# Substitutions in a nanobody directed at ParB

The target was the chromosome partitioning protein ParB from Vibrio cholerae.

Target sequence: MNPQHQIVILKSFCLTNRQLVATGEIPYAQRIFNSWDLETSNTIEIETSEGRFLVDKKLNDVISDEYIIDINGRLSLNHIQRLPNKLAVVFGNSTVEVSEEDIKVIGRIAVALERI

Starting nanobody, numbered sequentially along the chain: EVQLVESGGGLVQPGGSLTLSCAASGFERRPNFMAWYRQAPGKKRELVAGIRRTGRTYYMDSVKGRFTISRDNAKNSVYLQMNSLRAEDTAVYYCAALGFYSLGYYLYWGQGTLVTVSS

Predicted starting complex, target first:
């Protein structure tokens, strides 16, 4: 049996006006997707002005990395720094310390794809 | 400024056909994604069909095999051929385009065109 046609289908969105709008689906070859150590059930594609990304919604602990976050219903892509017992969100040249309850993490930027 | 101009809506009987057209202008470069969304009264706006600059298409399950989206990149136009229309296809259909203009990257919307499917 030759599985050369196995694909993974991800839901796709655009991040526009700080909201996600569904833009359909996108296929990936199963073998390539597996090489990224991601689960289909937890992964979406998000297209932004900064690029196209695969976002892993399976979050264990927040570490210092890039995330899609929700602050009061408004979504954005930011770097988060893990500090002792708190987080800091990087906004351009500024860094703002927050408690973990002040933000909702939507998912981690796992793969950066072609810039648009 | 960005403009999306829809046309082709109207009244049609079940089983009939319509072609929707949308012309986009004002983008600084060709939109990465053009699509048709629809909204029936009391319902949320939903993605019906979409097409990427590369030609890759998407269709919602209920319209697969009945609707065909196509794109003319030279004219920045998108079309929706709707066949075998059903009463549940009745909605305002909105053209949308995802792209760059001036200060941002946005999903831009047309004004909508009404499609009514009824006896």
């Amino acid at each position: 049996m030759n599985p050369q046609h196995q694909i993974v289908i991800l839901k796709s969105f655009c991040l526009t006006n700080r909201q996600l709008v569904a833009t359909g689906e996108i296929p990936y070859a199963q073998r390539i997707f597996n090489s990224w150590d991601l689960e289909t059930s937890n992964t979406i594609e998000i297209e932004t002005s900064e690029g196209r990304f695969l976002v892993d919604k399976k979050l264990n602990d927040v570490i210092s990395d890039e995330y899609i976050i929700d602050i009061n219903g408004r979504l954005s892509l930011n770097h988060i720094q893990r500090l002792p017992n708190k987080l800091a969100v990087v906004f351009g040249n500024s860094t703002v310390e927050v408690s973990e309850e002040d933000i909702k993490v939507i998912g981690r930027i796992a793969v950066a794809l072609e810039r648009i | 400024e960005v403009q999306l101009v829809e046309s082709g809506g109207g009244l049609v009987q079940p089983g009939g056909s319509l072609t929707l057209s949308c012309a986009a202008s004002g983008f600084e470069r060709r939109p990465n994604f053009m699509a048709w969304y629809r909204q029936a009264p009391g319902k949320k706006r939903e993605l019906v069909a979409g097409i990427r600059r590369t030609g890759r298409t998407y269709y919602m399950d209920s319209v697969k095999g009945r609707f065909t989206i196509s794109r003319d990149n030279a004219k920045n136009s998108v079309y929706l051929q709707m066949n075998s229309l059903r009463a549940e296809d009745t909605a305002v259909y909105y053209c949308a385009a995802l792209g760059f203009y001036s200060l941002g990257y946005y999903l831009y919307w047309g004004q909508g065109t009404l499609v009514t499917v009824s006896s």

All structures and binding outcomes here were computed, and none was measured in an assay.

## Trial 1

The first substitution was F to H at position 33, in CDR1, where phenylalanine rested against target T23. By the model's reckoning, the variant was a far weaker binder than the starting design, which remained the incumbent. It could not be placed reliably on ParB. A polar imidazole was probably a poor replacement in a nonpolar contact.

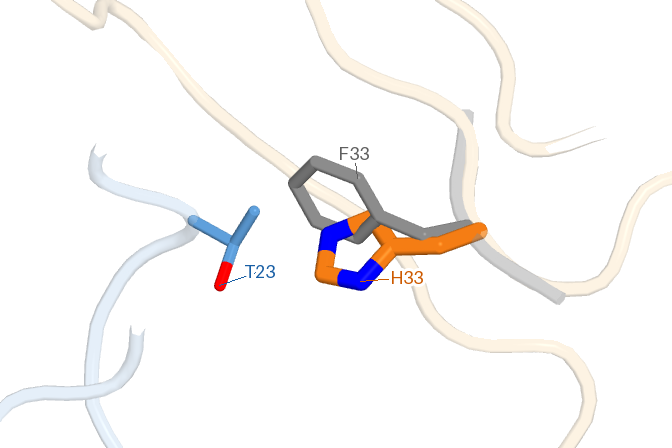
F to H at position 33, overlaid on the earlier pose near target T23, with the old side chain gray, the new one orange and target residues blue. These views use one predicted model apiece and draw its polar contacts as dashes; the description keeps to bonds found in a majority of the models.

## Trial 2

This trial paired R to V at position 29 in CDR1 with R to I at position 56 in CDR2. R29 had grazed target I116, while R56 lay against target I26 and P27. My read of the prediction was a large loss in affinity, and the pair was dropped. No dependable pose emerged. Two long, charged side chains had become short, branched and hydrophobic, but their effects could not be separated.

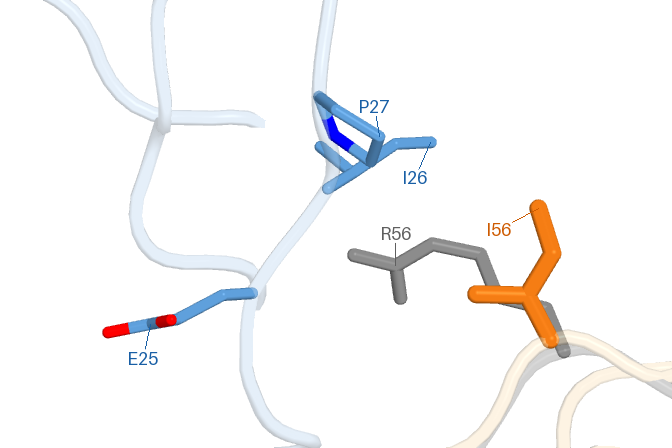
R to I at position 56, overlaid on the earlier pose, with target E25, I26 and P27.

## Trial 3

Next came L to R at position 103, a CDR3 site with no stable target contact. Scoring suggested better binding, and the variant became the incumbent. R103 made no stable contact either. Elsewhere, binder R52 gained a hydrogen bond to the backbone of target T23, binder Y105 left target I116, and binder R29 approached the similarly charged target R115. Any benefit was presumably indirect.

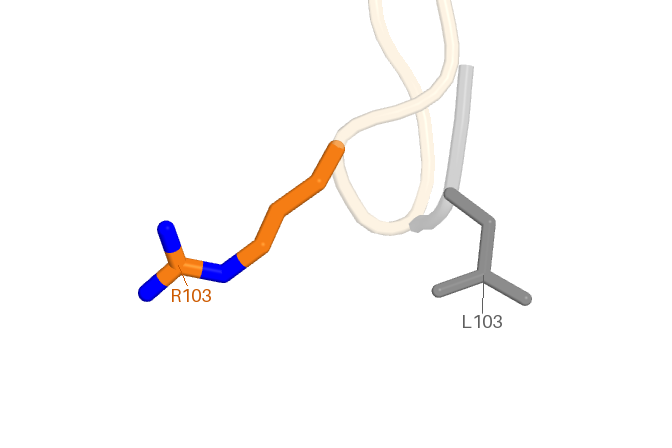
L to R at position 103, with the old binder overlaid on the new pose and no target residue near enough to draw.

## Trial 4

F to Y at position 100 added a hydroxyl to a CDR3 ring that had no persistent target contact in the incumbent. Predicted affinity stood about level with the incumbent's, so phenylalanine stayed. The tyrosine only brushed target S49, apparently too lightly to matter.

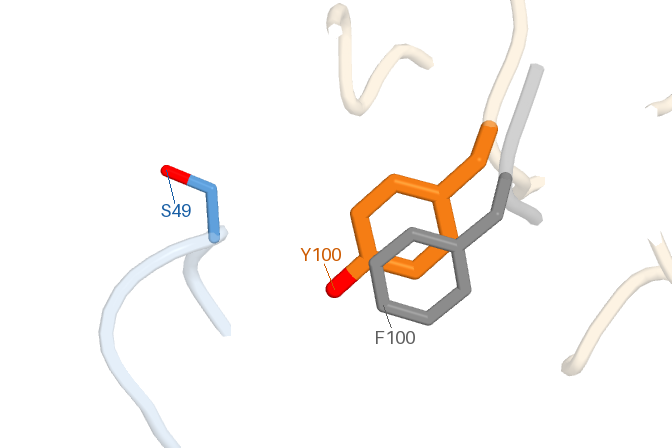
F to Y at position 100, with target S49.

## Trial 5

R to S at position 56 shortened the CDR2 side chain that leaned on target P27. In sum, the change was predicted to be neutral, and it was not kept. Serine had no lasting target contact, and binder R29 moved away from target R115. Either the proline contact was worth little, or reduced charge repulsion offset its loss.

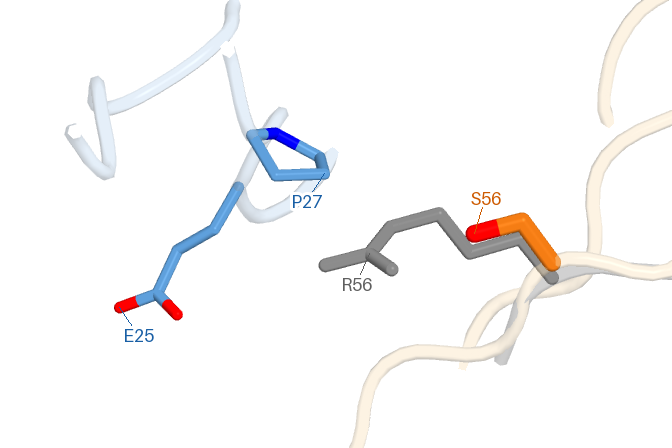
R to S at position 56, with target E25 and P27.

## Trial 6

R to K at position 56 put a different positive group in place of the arginine against target P27. The model reckoned this variant a weaker binder, and R56 stayed. Lysine scarcely reached P27. Binder R52 lost its hydrogen bond to target T23 and binder Y105 its packing against target E47, although binder F100 and Y105 picked up target I116. Since serine was tolerated, these wider rearrangements seemed a likelier cause than the loosened proline contact.

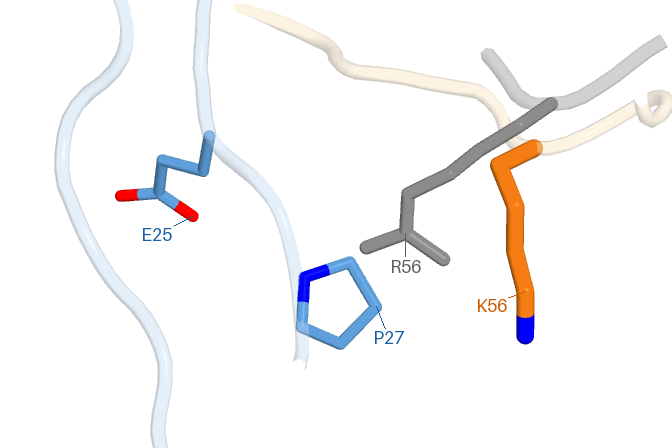
R to K at position 56, with target E25 and P27.

## Trial 7

Y to D at position 105 replaced a CDR3 tyrosine that hydrogen-bonded to target E47 and lay along E47, T48 and S49. I read the prediction as a probable loss in affinity, and the incumbent held. Aspartate kept none of those contacts, though binder Y101 now met target G51. A short carboxylate probably could not cover the same surface, and the acidic E47 may have repelled it.

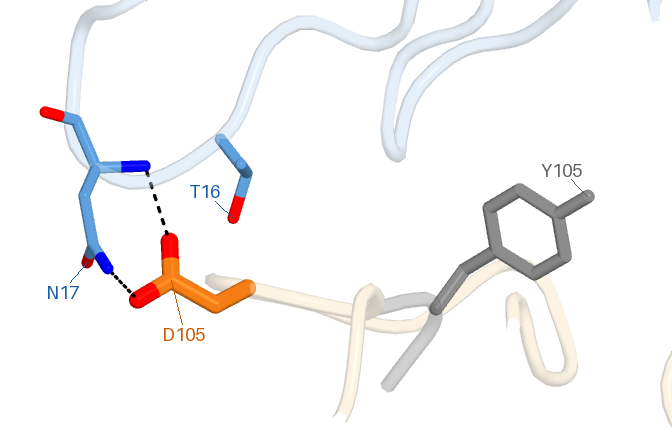
Y to D at position 105, with the old binder overlaid on the new pose near target T16 and N17.

## Trial 8

F to Y at position 100 was combined with Y to R at position 101. Neither of the old CDR3 residues touched the target consistently. Scoring pointed to better predicted binding, and both substitutions were carried forward.

Y100 just reached target R115, and R101 had no regular partner. However, binder Y105 formed a backbone-to-backbone hydrogen bond with target T48, binder R52 bonded to the backbone of target E25, and binder L98 settled against target E47. Some contacts with target S12, T16 and S49 were lost. Because Y100 alone had been neutral, R101 or the combination probably helped by reseating the loop.

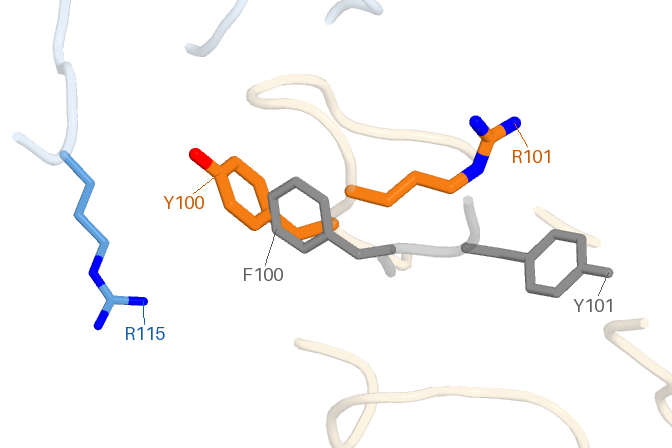
F to Y at position 100 and Y to R at position 101, with the old binder overlaid on the new pose near target R115.

## Trial 9

G to E at position 104 came with Y to T at position 105. The glycine had skimmed target T48, S49 and G51, while the tyrosine lay against target E47, G51 and R52 and shared a backbone hydrogen bond with T48. Computed affinity stood far below the incumbent's, and neither was kept.

E104 brushed target S49, and T105 sat against target T48 and S49, hydrogen-bonding to their backbones. Binder Y106 lost its contact with S49. The missing ring, the lost flexibility of glycine or an added acid near target E47 and E50 could each have contributed.

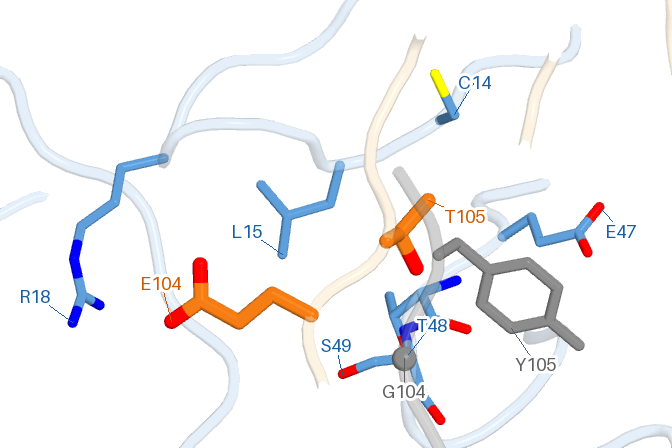
G to E at position 104 and Y to T at position 105, with the old binder overlaid on the new pose near target residues including E47, T48 and S49.

## Trial 10

This CDR3 pair was G to S at position 104 and L to A at position 107. The glycine had lightly touched target T48, S49 and G51, and the leucine had rested on target V21. The predicted result was a large setback, leaving the incumbent in place.

S104 only grazed target S49, and A107 target T16. The hydrogen bonds to the backbones of target E25 and T48 disappeared, though bonds to target S12 and E47 returned. Lost hydrophobic bulk and a more constrained loop were both plausible causes.

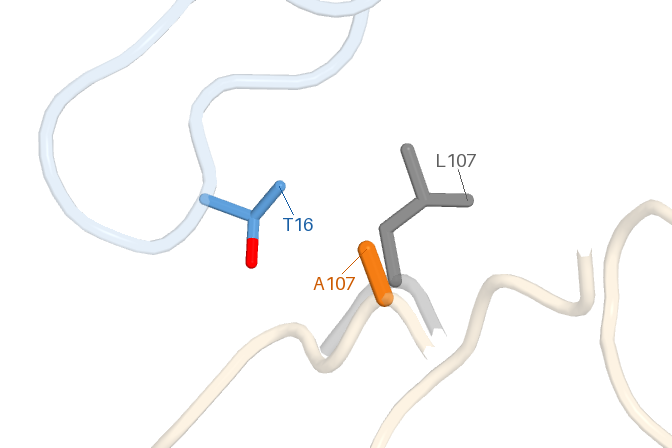
L to A at position 107, with the old binder overlaid on the new pose near target T16.

## Trial 11

F to L at position 33 exchanged the ring against target T23 for an aliphatic side chain. By the model's reckoning this was a stronger binder, and it became the incumbent. Leucine kept the T23 contact, and binder R52 regained a hydrogen bond to target S12. Taken with the histidine result, this suggested that the site preferred a nonpolar group, with leucine perhaps leaving its neighbours more room.

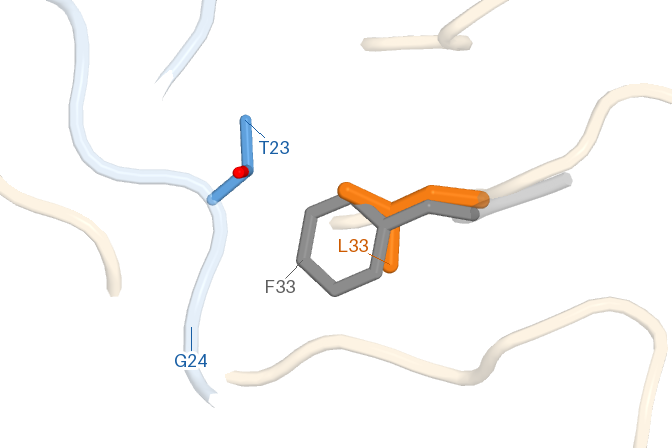
F to L at position 33, with target T23 and G24.

## Trial 12

Y to W at position 106 enlarged a CDR3 aromatic that lay against target S49. My read of the modelled affinity was probably no real difference, and tyrosine stayed. Tryptophan made the same contact, so its extra surface apparently went unused.

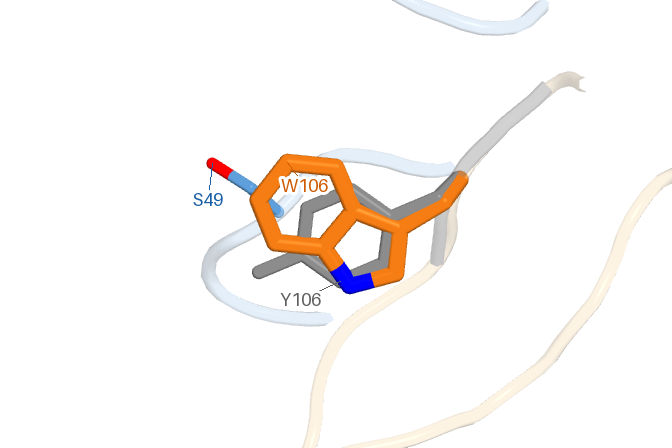
Y to W at position 106, with target S49.

## Trial 13

R to S at position 29 removed a CDR1 positive charge that sat near target R115. Scoring suggested essentially unchanged binding, and arginine was retained. Serine had no persistent target contact. Repulsion between the two arginines was probably mild, as it can be when water screens flexible side chains.

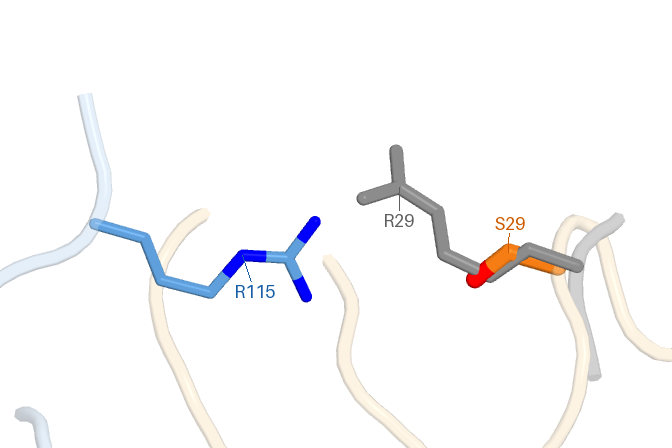
R to S at position 29, with target R115.

## Trial 14

Y to S at position 105 removed the ring that covered target E47, G51 and R52, at a residue whose backbone paired with target T48. Predicted affinity fell below the incumbent's, and the variant was set aside. Serine preserved the backbone pairing and both touched and hydrogen-bonded to E47, while binder G104 added a backbone bond with target S49. The G51 and R52 contacts went, as did the packing of binder Y100 on target R115 and binder Y106 on S49. Extra hydrogen bonds seemingly could not replace that packing.

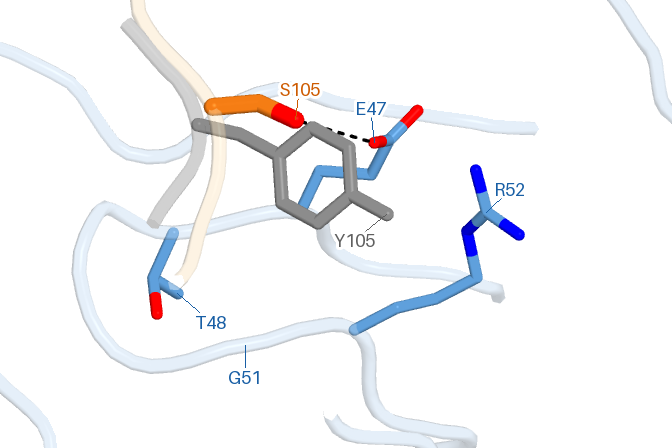
Y to S at position 105, with target E47, T48, G51 and R52.

## Trial 15

L to H at position 98 altered a CDR3 residue nestled against target C14 and E47. It amounted to a large predicted setback and was discarded. The pose shifted, with histidine only skimming target C14 and T23. Binder R52 lost its bond to target E25, and binder Y105 lost its bond to target T48 and its contact with G51. A flat, polar ring probably fitted poorly where leucine had been.

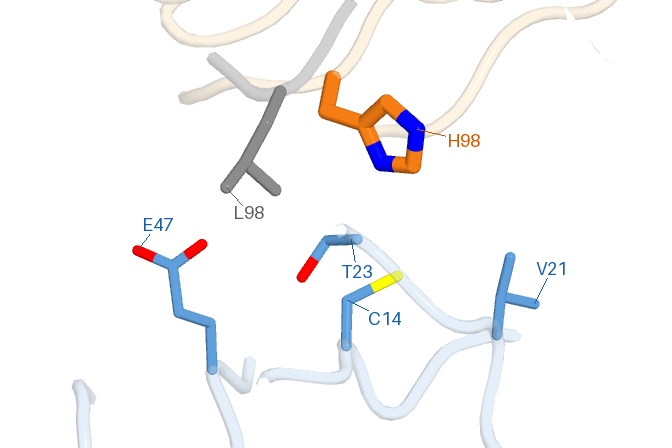
L to H at position 98, with target C14, V21, T23 and E47.

## Trial 16

R to S at position 52 truncated a CDR2 arginine that hydrogen-bonded to target S12 and the backbones of T23 and E25, and also lay against I26. The model judged the variant a far weaker binder, so arginine stayed. No convincing pose was found. Serine was presumably too short, and had too few donors, to bridge those sites.

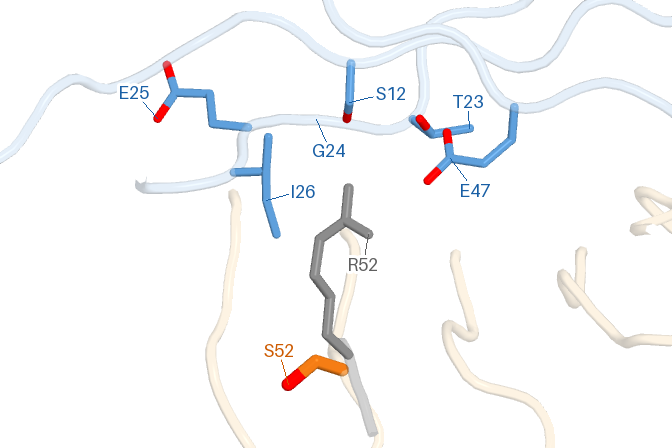
R to S at binder position 52, overlaid on the earlier pose, with target residues including S12, T23, E25 and I26.

## Trial 17

Y to F at position 105 took only the hydroxyl from the ring lying against target E47, G51 and R52. I read this prediction as a probable loss in affinity, and tyrosine was kept. Phenylalanine lay along target E47, T48 and S49 instead. Binder Y100 came away from target R115, while binder L107 gained target T16. The hydroxyl may have helped orient the ring, although it had no identified hydrogen bond in the incumbent to explain this.

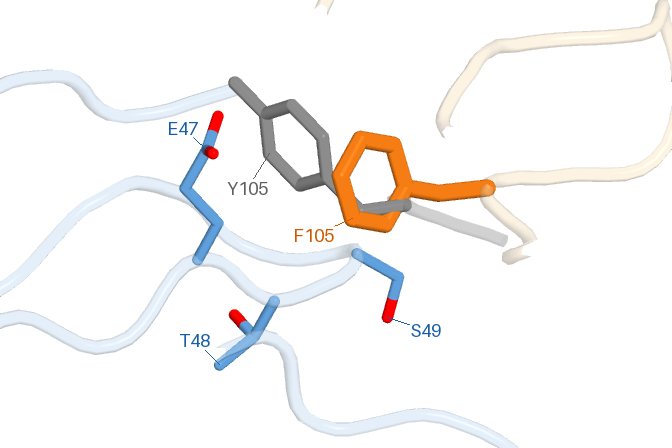
Y to F at position 105, with the old binder overlaid on the new pose near target E47, T48 and S49.

## Trial 18

L to E at position 98 placed a carboxylate where leucine met target C14 and E47. Scoring suggested much poorer binding, and the incumbent stood. The variant had no reliable placement on the target. Burying a negative charge beside E47 was probably costly and, like histidine, took away a nonpolar contact.

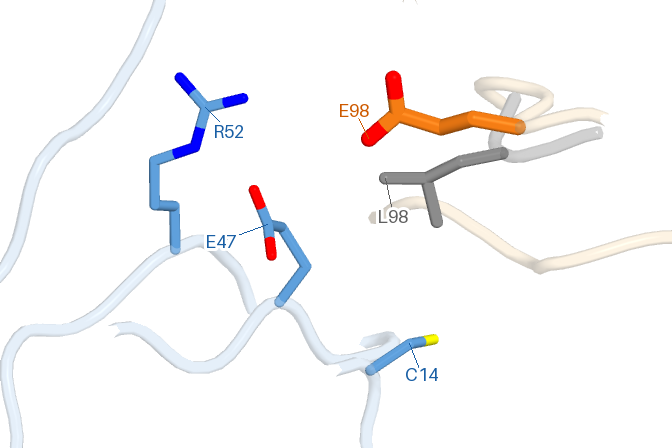
L to E at position 98, overlaid on the earlier pose, with target C14, E47 and R52.

## The best design and what ParB favored

The best design came from trial 11 and was predicted to bind far better than the start, with a confidently modelled interface. It carried F to L at position 33, F to Y at position 100, Y to R at position 101 and L to R at position 103.

Final sequence: EVQLVESGGGLVQPGGSLTLSCAASGFERRPNLMAWYRQAPGKKRELVAGIRRTGRTYYMDSVKGRFTISRDNAKNSVYLQMNSLRAEDTAVYYCAALGYRSRGYYLYWGQGTLVTVSS

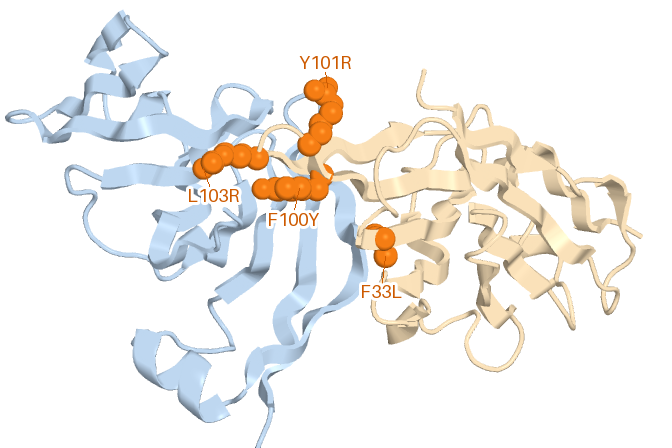
The whole final complex, with ParB pale blue, the nanobody pale orange and side chains that differ from the start as orange spheres.

The predictions favored nonpolar packing against ParB's strands, with leucine at binder position 33 on target T23 and at 98 on target C14 and E47. Binder Y37, L47, Y58, L107 and W109 extended the cover over target V21 to E25, though none was varied alone. The model also favored arginine at binder position 52, bridging target S12, T23 and E25, and tyrosine at 105, with its ring against target E47, G51 and R52 and its backbone paired with T48. Arginines at binder positions 101 and 103 seemed to help indirectly, whereas 29 and 56 each tolerated serine and 106 accepted tryptophan.

The predictions argued against histidine at binder position 33, polar or acidic residues at 98, shortening 52, lysine at 56 and replacing the tyrosine at 105. Changes to binder G104 or L107, and branched hydrophobic residues at 29 and 56, also looked risky, though that evidence came only from paired substitutions.